User: A tryptophan sits on a strand of my target, a phage protein from Pseudomonadota, at the site a nanobody is designed to cover.

Target: MSEEIKLIQPAPVLRDETGSFQHPDMPDFDEGDGDKVKAWVAEQGLKVTQARLEYADESVADRYFESGDPDFSYWEPDRPEGEGWFCLAIHDTDDGPVCWWARREVTP

Starting nanobody: QVQLVESGGGMVQPGGSLRLSCAASGFTFSKHDMSWVRRAPGKGPEWVSTIFEQYGLESYAESVEGRFTISRDNAKNTLYLQMNSLKPEDTALYYCAKGAGNQPHYEFDYWGQGTQVTVSS

Co-folded model of the target and the binder:
């Protein structure tokens, strides 16, 4: 039995009280799931990249890391260069918040 | 102390390939994003590619996408750049850098001395 693959679409980025977001159609991935993440990205026809709060503007990074406060809602993650990028997730990690950006691969 | 040593540069004709290597020491290589940056004659630094620690995701500048492949070997503390379909505009000194150069406000703290890539007939 074959099933049609639904292609993920941009969704409104509705961040919670700490600034976290996960696209409703993005699977939950565990630590060590690199192969699964790459397989899903390929299945969806996406390019995926990340921005980290650690690498953000100095004032934003200093605020987060010096405060000890888990709230990062004031961070506006850097959008990658080019058109068509949409957010898949924003979440905390041991090394601070990360944002996942995706863009649909364009086949000529 | 952090040390990054690039190698594998050389002269190649247009359409050719090269594989660059970067030997890293002085930090826990596997826990950090790593980047390639290049500097063409008379120009400032240009970000080429980043491989992220999280899931090994890869990002590329549009000018090299589809032609270059970044990879890493955490067991050997080595970063790689496979460069295919080389063009004269790829001529530059290529640096390995610790961190993610795809973000506009980030300035790398640690760089290698670079390896020269020259693409000409």
């Amino acid at each position: 039995m074959s099933e049609e693959i639904k292609l993920i679409q941009p969704a409104p980025v509705l961040r919670d009280e700490t600034g976290s977001f996960q696209h409703p159609d993005m699977p939950d991935f565990d630590e060590g799931d690199g192969d699964k993440v790459k397989a899903w990205v390929a299945e969806q026809g996406l390019k995926v990249t990340q921005a980290r709060l650690e690498y953000a503007d100095e004032s934003v990074a200093d605020r987060y890391f010096e405060s000890g406060d888990p709230d990062f809602s004031y961070w506006e993650p850097d959008r990658p260069e080019g058109e068509g990028w949409f957010c898949l997730a924003i979440h905390d990690t041991d090394d601070g918040p990360v944002c996942w950006w995706a863009r649909r691969e364009v086949t000529p | 102390q952090v040390q990054l040593v690039e190698s594998g540069g050389g002269m190649v004709q247009p359409g050719g390939s090269l594989r660059l290597s970067c030997a890293a020491s002085g930090f826990t290589f596997s826990k950090h994003d790593m980047s390639w940056v290049r500097r063409a004659p008379g120009k400032g630094p240009e970000w080429v590619s980043t491989i992220f620690e999280q899931y090994g995701l890869e990002s590329y500048a549009e000018s090299v996408e589809g032609r270059f492949t970044i990879s890493r070997d955490n067991a050997k503390n080595t970063l790689y750049l496979q460069m295919n379909s080389l063009k004269p505009e790829d001529t530059a000194l290529y640096y390995c850098a610790k961190g993610a150069g795809n973000q506009p406000h980030y300035e790398f703290d640690y760089w290698g001395q670079g390896t020269q890539v020259t693409v000409s007939s």

How do they meet?

Advisor: The binder's CDR2 loop lies against that tryptophan, target Trp100, and a neighbouring helix. CDR1 reaches target Arg52, and CDR3 lies by target Tyr55 and Asp78. The structures are computed, and every change in binding reflects how a prediction model rates the interface, with nothing measured. Numbering runs sequentially along each chain, without an antibody scheme.

User: What does p.Tyr55His/p.Leu57Ser/p.Glu58Asp/p.Ser59Gly do to the binder?

Advisor: In CDR2, Tyr55 and Leu57 rest on target Val37 and Trp100, Glu58 grazes target Lys38, and Ser59 hydrogen-bonds to target Thr49. The design is predicted to bind far worse. It has no reliable placement, perhaps because the smaller side chains uncover a hydrophobic patch.

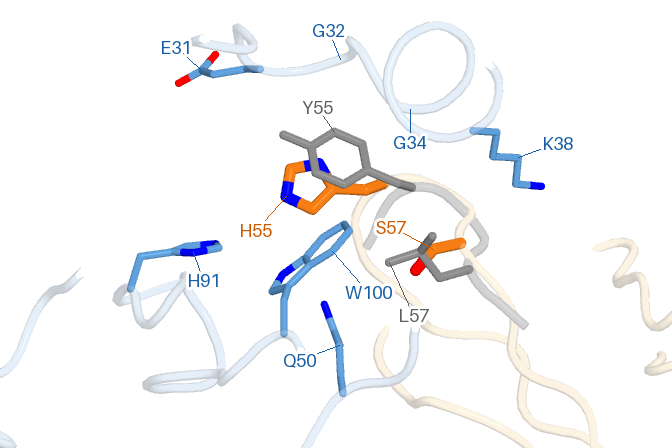
Swaps p.Tyr55His/p.Leu57Ser, with old side chains gray, new ones orange, and target residues including Lys38 and Trp100 blue. Only one of the repeated predictions is pictured each time, with dashes for its possible hydrogen bonds; the description keeps to bonds found in a majority of the models.

User: And p.Tyr55Lys/p.Gly56Phe/p.Leu57Asn/p.Pro104Ala?

Advisor: Besides binder Tyr55 and Leu57, this replaces Gly56, whose backbone bonds to target Lys38, and CDR3's Pro104, which touches target Asp78. A large loss is predicted. The pose is uncertain, though polar replacements plausibly suit the hydrophobic patch poorly.

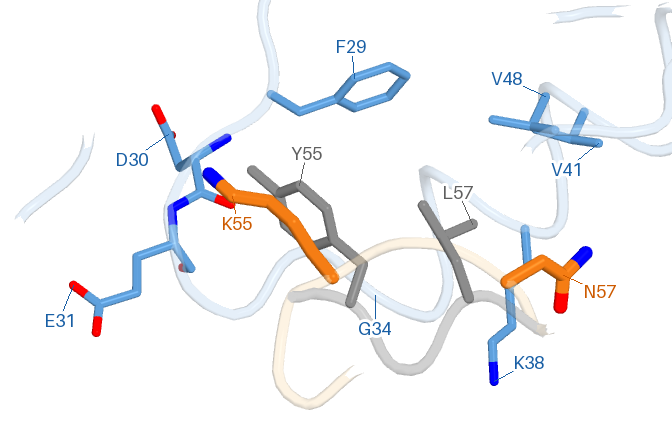
Swaps p.Tyr55Lys/p.Leu57Asn laid onto the earlier pose, near target Asp30, Gly34 and Lys38.

User: What about p.Asp33Lys/p.Gln54Tyr/p.Ala100Phe/p.Pro104Arg?

Advisor: Binder Asp33 forms a salt bridge with target Arg52, Gln54 bonds to target Gln50, and Ala100 and Pro104 touch target Tyr55 and Asp78 respectively. Predicted binding is much worse. No dependable pose emerges, so repulsion from Arg52 and crowding are only possibilities.

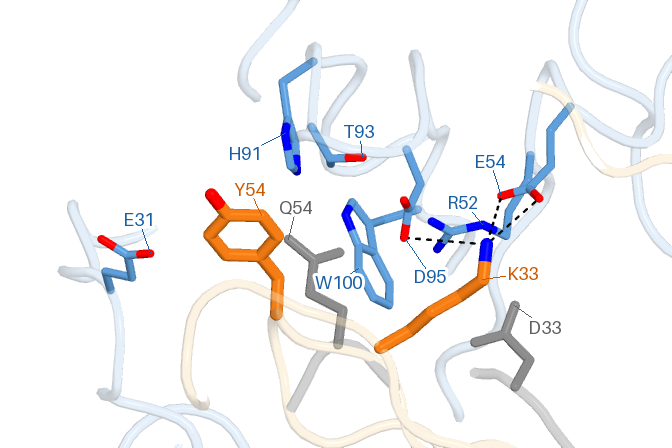
Swaps p.Asp33Lys/p.Gln54Tyr with target Arg52, His91 and Trp100.

User: What happens with p.Phe52Met?

Advisor: The CDR2 phenylalanine lies across target Thr49 and Gln50, on a strand. Replacing it brings a predicted loss. Methionine touches target Gln50 and Arg52, while binder Ser59 and Asn102 lose hydrogen bonds to the strand. The rigid ring may hold those neighbours in position.

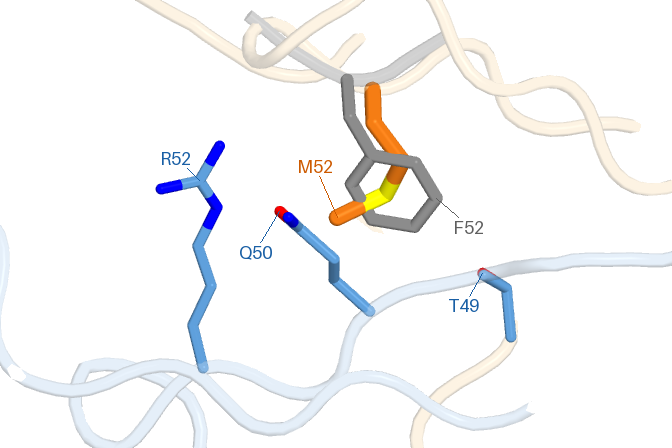
Swap p.Phe52Met beside target Thr49, Gln50 and Arg52.

User: And p.Asp33Ser?

Advisor: This CDR1 aspartate pairs with target Arg52 and bonds to target Tyr55. Predicted binding is about the same, so the start remains the incumbent. Serine only brushes target Gln50 and Arg52, and CDR2 contacts shift, suggesting the salt bridge is dispensable here.

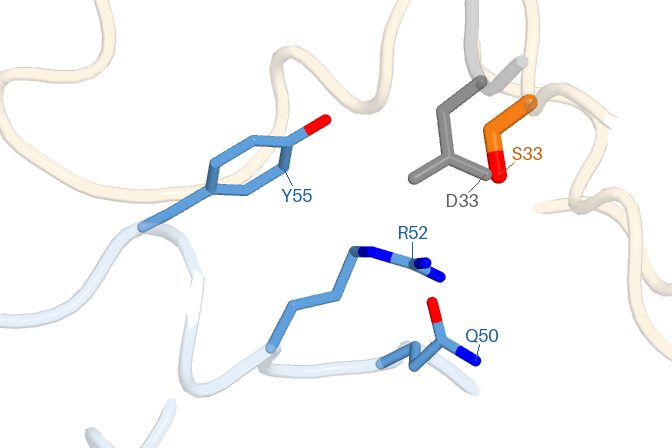
Swap p.Asp33Ser with target Gln50, Arg52 and Tyr55.

User: How does p.Phe52Met/p.Glu53Asp/p.Tyr55Trp/p.Gly56Ala fare?

Advisor: In CDR2, Phe52 covers the strand, Glu53 pairs with target Arg52, and Tyr55 and Gly56 meet the helix. The predicted loss is large. Tryptophan reaches target Met26 and Phe29, but aspartate, still paired with Arg52, nears the like-charged target Asp95. Hydrogen bonds to target Lys38, Thr49 and Gln50 disappear, probably outweighing the added packing.

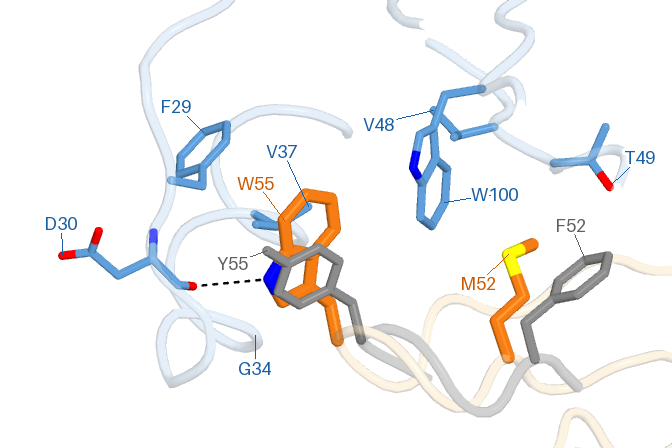
Swaps p.Phe52Met/p.Tyr55Trp among target Phe29, Val37, Thr49 and Trp100.

User: What about p.His105Asn?

Advisor: This CDR3 histidine leans on target Asp57. The prediction is essentially unchanged, and the incumbent stays. Asparagine hardly reaches Asp57, so that contact seems to contribute little.

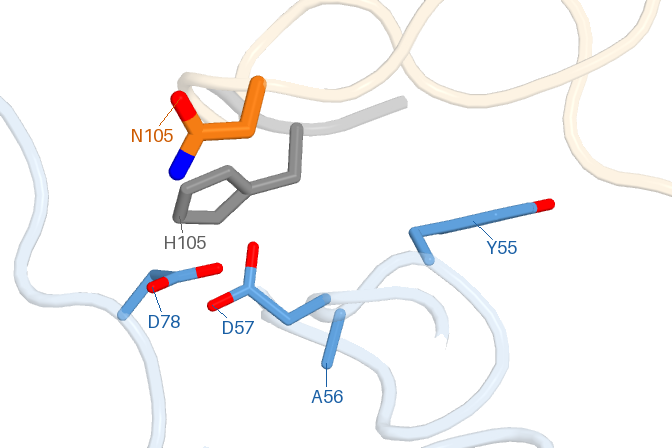
Swap p.His105Asn near target Ala56 and Asp57.

User: And p.Gln54Leu?

Advisor: Binder Gln54 hydrogen-bonds to target Gln50 and rests against target Trp100. This design is predicted to bind better and becomes the incumbent. Leucine nestles against target Gln50 and Val98, so nonpolar packing from a similarly sized side chain can apparently repay the lost bond.

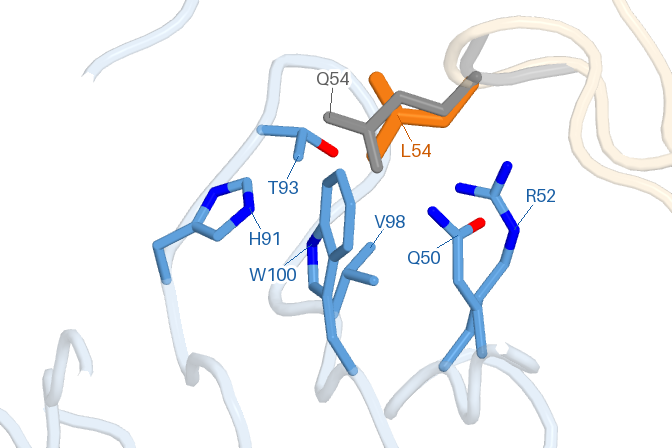
Swap p.Gln54Leu with target Gln50, Val98 and Trp100.

User: What does p.Asp33Asn/p.Phe52Arg/p.Ser59Phe/p.Pro104Leu do from there?

Advisor: The old residues contact, in order, target Arg52 and Tyr55, Gln50, Thr49, and Asp78. A heavy predicted loss follows. With no trustworthy pose the cause is unclear, though new charge and bulk against the strand could both interfere.

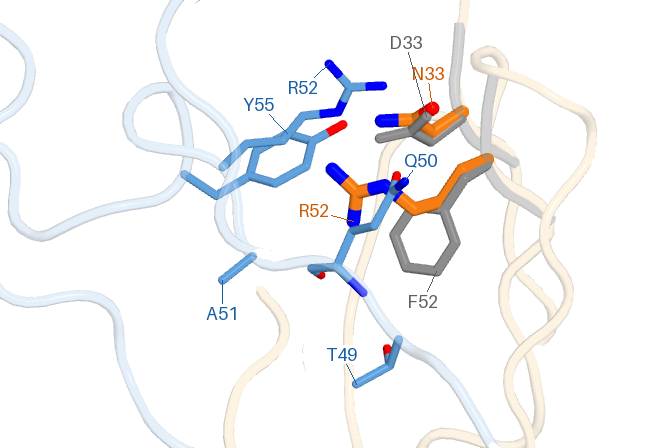
Swaps p.Asp33Asn/p.Phe52Arg overlaid on the earlier pose, by target Thr49, Gln50 and Arg52.

User: And p.Leu54Thr/p.Tyr55Asp/p.Leu57Val/p.Asn102Thr?

Advisor: Binder Leu54, Tyr55 and Leu57 together cover target Val37, Val98 and Trp100, while Asn102 bonds to target Thr49. The design is predicted to bind far worse. Its placement is unresolved. Shorter side chains may lose packing, and aspartate would face an already acidic target loop.

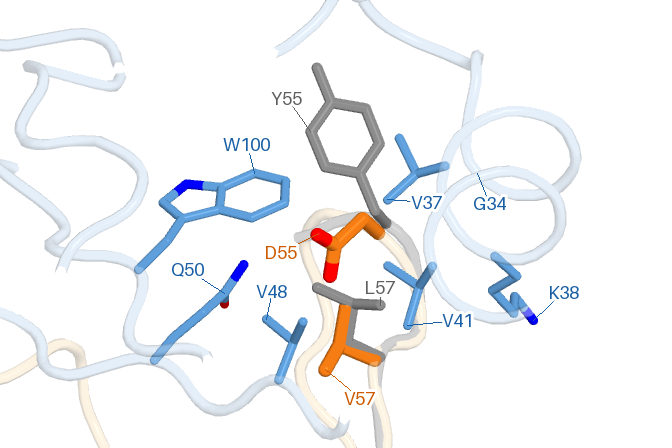
Swaps p.Tyr55Asp/p.Leu57Val placed on the earlier pose, with target Val37, Lys38 and Trp100.

User: What about p.Leu57Phe?

Advisor: Binder Leu57 sits among target Val37, Gln50 and Trp100. The swap gives a predicted loss. The ring leaves Gln50 and adds target Lys38, Val41 and Val48, while binder His105 slips off target Ala56. These contacts don't clearly explain the result, but touching more residues need not mean fitting better.

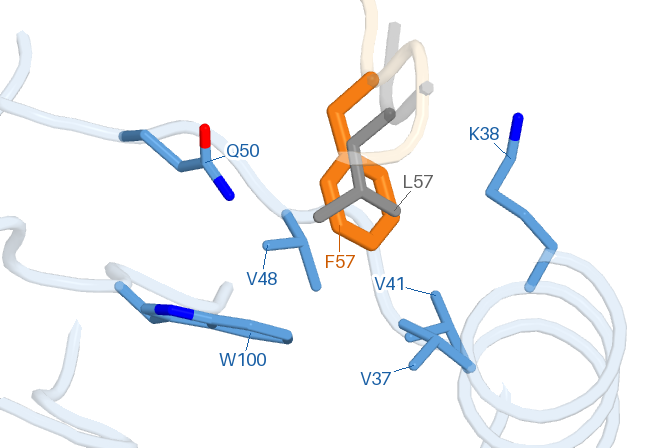
Swap p.Leu57Phe among target Val37, Val41, Val48 and Trp100.

User: And p.Gln103Tyr?

Advisor: In the incumbent, this CDR3 glutamine touches target Ala51 and Tyr55. The result is a predicted gain, so Tyr103 joins Leu54 in a new incumbent. The ring lies on target Pro80 and Glu81, and the backbone of binder Ala100 gains a bond to target Tyr55. Aromatic rings often stack well on proline, which may help here.

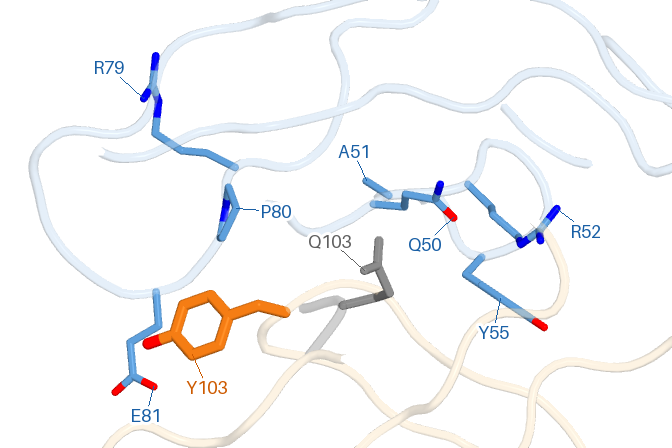
Swap p.Gln103Tyr with target Ala51, Pro80 and Glu81.

User: How about p.Lys31Arg/p.Leu54Gln/p.Gly99Val/p.Tyr103Ile?

Advisor: CDR1's Lys31 has no steady partner, and CDR3's Gly99 skims target Tyr55. Binder Leu54 now touches target Gln50 and Trp100, and Tyr103 covers the proline loop. The design is predicted to bind better, and all four swaps carry forward.

Arginine forms a salt bridge with target Asp95, and the restored glutamine hydrogen-bonds to target Gln50, His91 and Trp100. Valine's backbone bonds to target Tyr55, while isoleucine spans from target Thr49, Gln50 and Ala51 to Asp78 and Pro80. Any of these could help, and none can be credited alone.

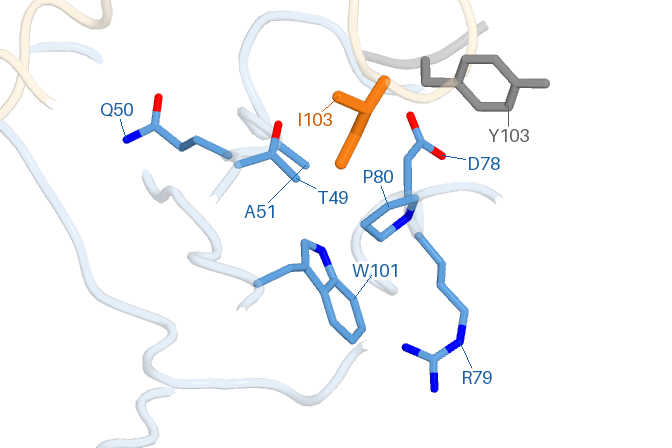
Swap p.Tyr103Ile with target Thr49, Ala51, Asp78 and Pro80.

User: What does p.Gln54Val do?

Advisor: It removes the glutamine bonded to target Gln50, His91 and Trp100. Predicted binding becomes far worse. Valine makes only glancing contact in that pocket. It probably lacks both glutamine's hydrogen bonding and leucine's reach.

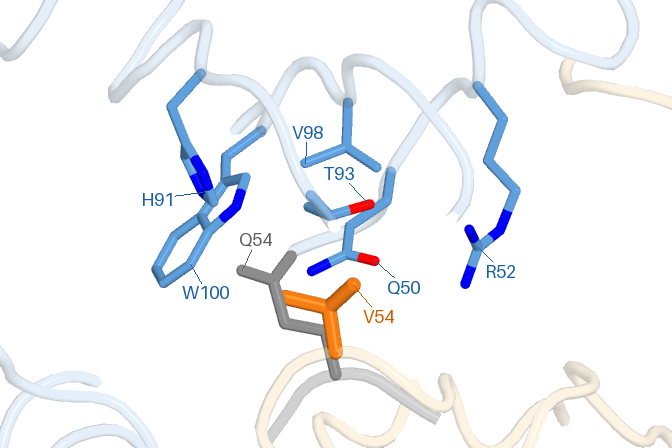
Swap p.Gln54Val amid target Gln50, His91, Val98 and Trp100.

User: And p.Phe52Trp/p.Gln54Leu/p.Ala100Ser/p.Ile103Tyr?

Advisor: Binder Phe52 covers target Thr49, Gln50 and Trp100, Gln54 bonds within the pocket, Ala100 grazes target Tyr55, and Ile103 links strand and loop. This is a large predicted loss. Leucine still packs, but the new tryptophan misses target Trp100, tyrosine keeps only target Pro80, and binder Asn102 loses its bond to target Asp78. Leucine and tyrosine each helped earlier, so the changed surroundings or companion swaps may be responsible.

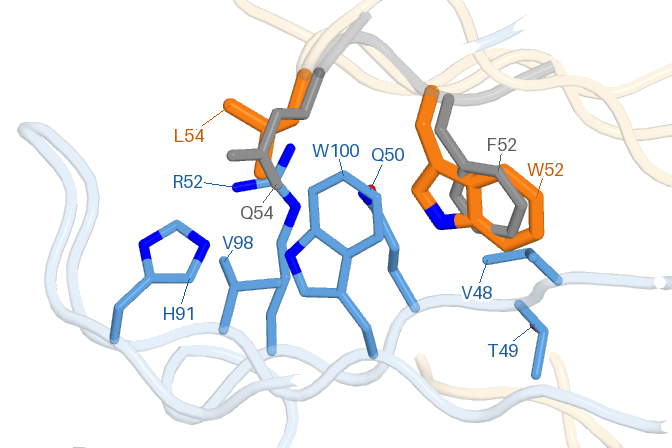
Swaps p.Phe52Trp/p.Gln54Leu beside target Thr49, Gln50 and Trp100.

User: What about p.Gln54Tyr/p.Leu57Val/p.Glu58Ile/p.Ala100Ile?

Advisor: Binder Gln54 fills the pocket, and Leu57 touches target Val37, Lys38, Val48 and Trp100. Binder Glu58 and Ala100 scarcely reach target Val48 and Tyr55. The design is predicted to bind worse. Tyrosine packs widely and bonds to target His91, valine loses the helix, and both isoleucines stay peripheral. The pattern suggests CDR2 sits less comfortably.

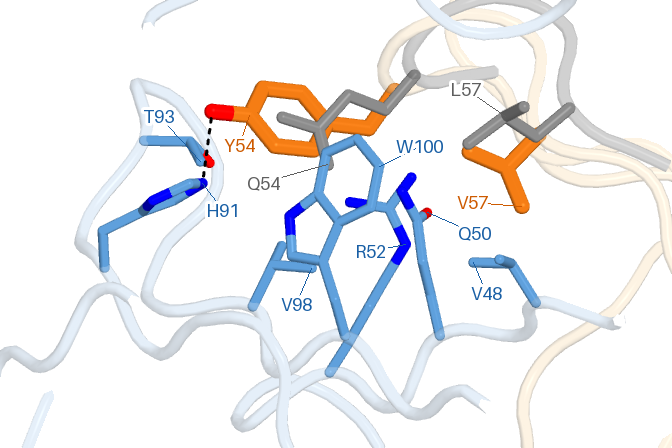
Swaps p.Gln54Tyr/p.Leu57Val with target Val48, Gln50, His91 and Trp100.

User: And p.Gln54Tyr alone?

Advisor: The incumbent's glutamine again starts out bonded to target Gln50, His91 and Trp100. Here the predicted loss is large. Tyrosine touches His91 and Trp100 but keeps only the bond to His91, and may be too bulky. The previous design's other swaps apparently soften its cost.

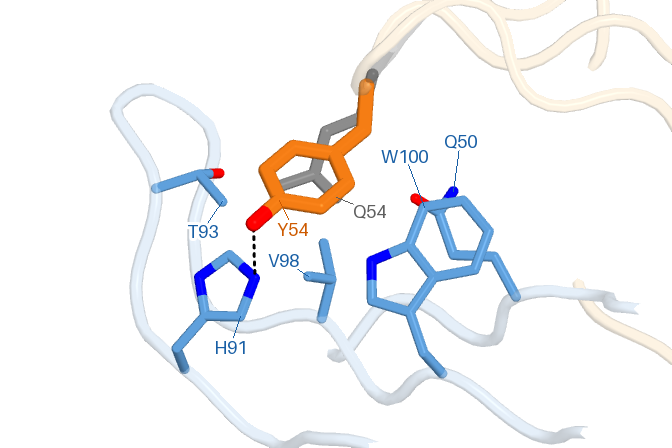
Swap p.Gln54Tyr near target Gln50, His91 and Trp100.

User: What happens with p.Tyr55Phe?

Advisor: Binder Tyr55 lies against target Glu31, Asp33, Gly34 and Val37. Without its hydroxyl, the design is predicted to bind worse. Phenylalanine keeps Gly34 and Val37 but loses the acidic loop, suggesting that a polar tip suits this edge of the site.

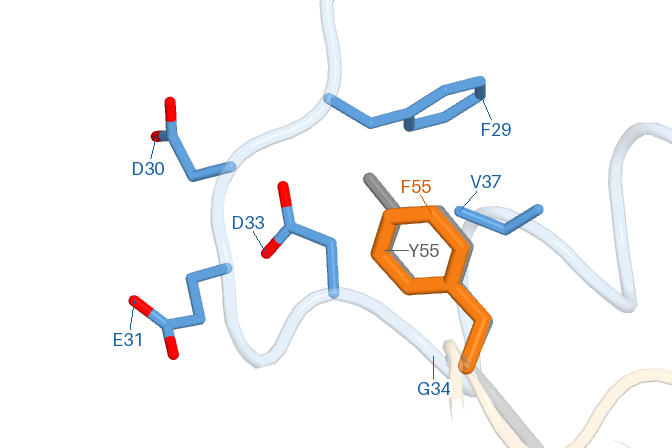
Swap p.Tyr55Phe with target Glu31, Asp33, Gly34 and Val37.

User: Which design ranks highest overall?

Advisor: The incumbent, which differs from the start by p.Lys31Arg/p.Gly99Val/p.Gln103Ile. It is predicted to bind far better than the start, with a confidently modelled interface.

Its sequence: QVQLVESGGGMVQPGGSLRLSCAASGFTFSRHDMSWVRRAPGKGPEWVSTIFEQYGLESYAESVEGRFTISRDNAKNTLYLQMNSLKPEDTALYYCAKVAGNIPHYEFDYWGQGTQVTVSS

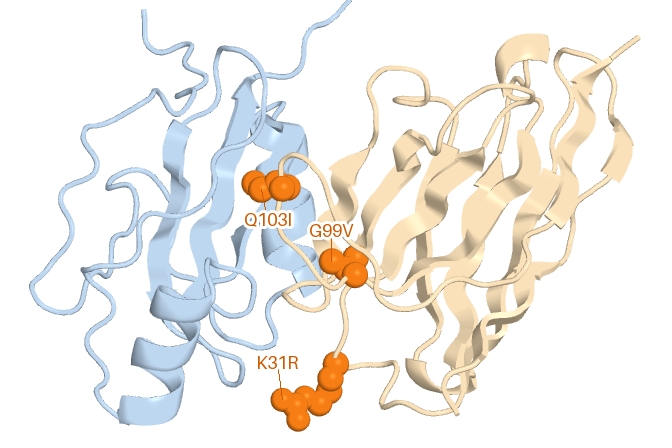
The whole final complex, with the target pale blue, the binder pale orange, and side chains that differ from the start as orange spheres.

User: So what does this target want from a binder?

Advisor: The predictions favor a closely fitted CDR2 around target Gln50, Trp100 and the helix. On the binder, that means phenylalanine at 52, tyrosine with its hydroxyl at 55, and leucine at 57. Position 54 suits a medium-length side chain: glutamine hydrogen-bonds there in the best design, though leucine does better in the starting background.

In CDR3, they favor a side chain at 103 that packs against target Pro80, as tyrosine and isoleucine do. Isoleucine's support comes only as part of a group that includes binder Arg31, facing target Asp95, and Val99. Binder Asp33 and His105 tolerate the small polar replacements tried singly in the starting design.

The predictions argue against methionine at 52, valine or tyrosine at 54, phenylalanine at 55 or 57, and replacing several CDR2 residues at once.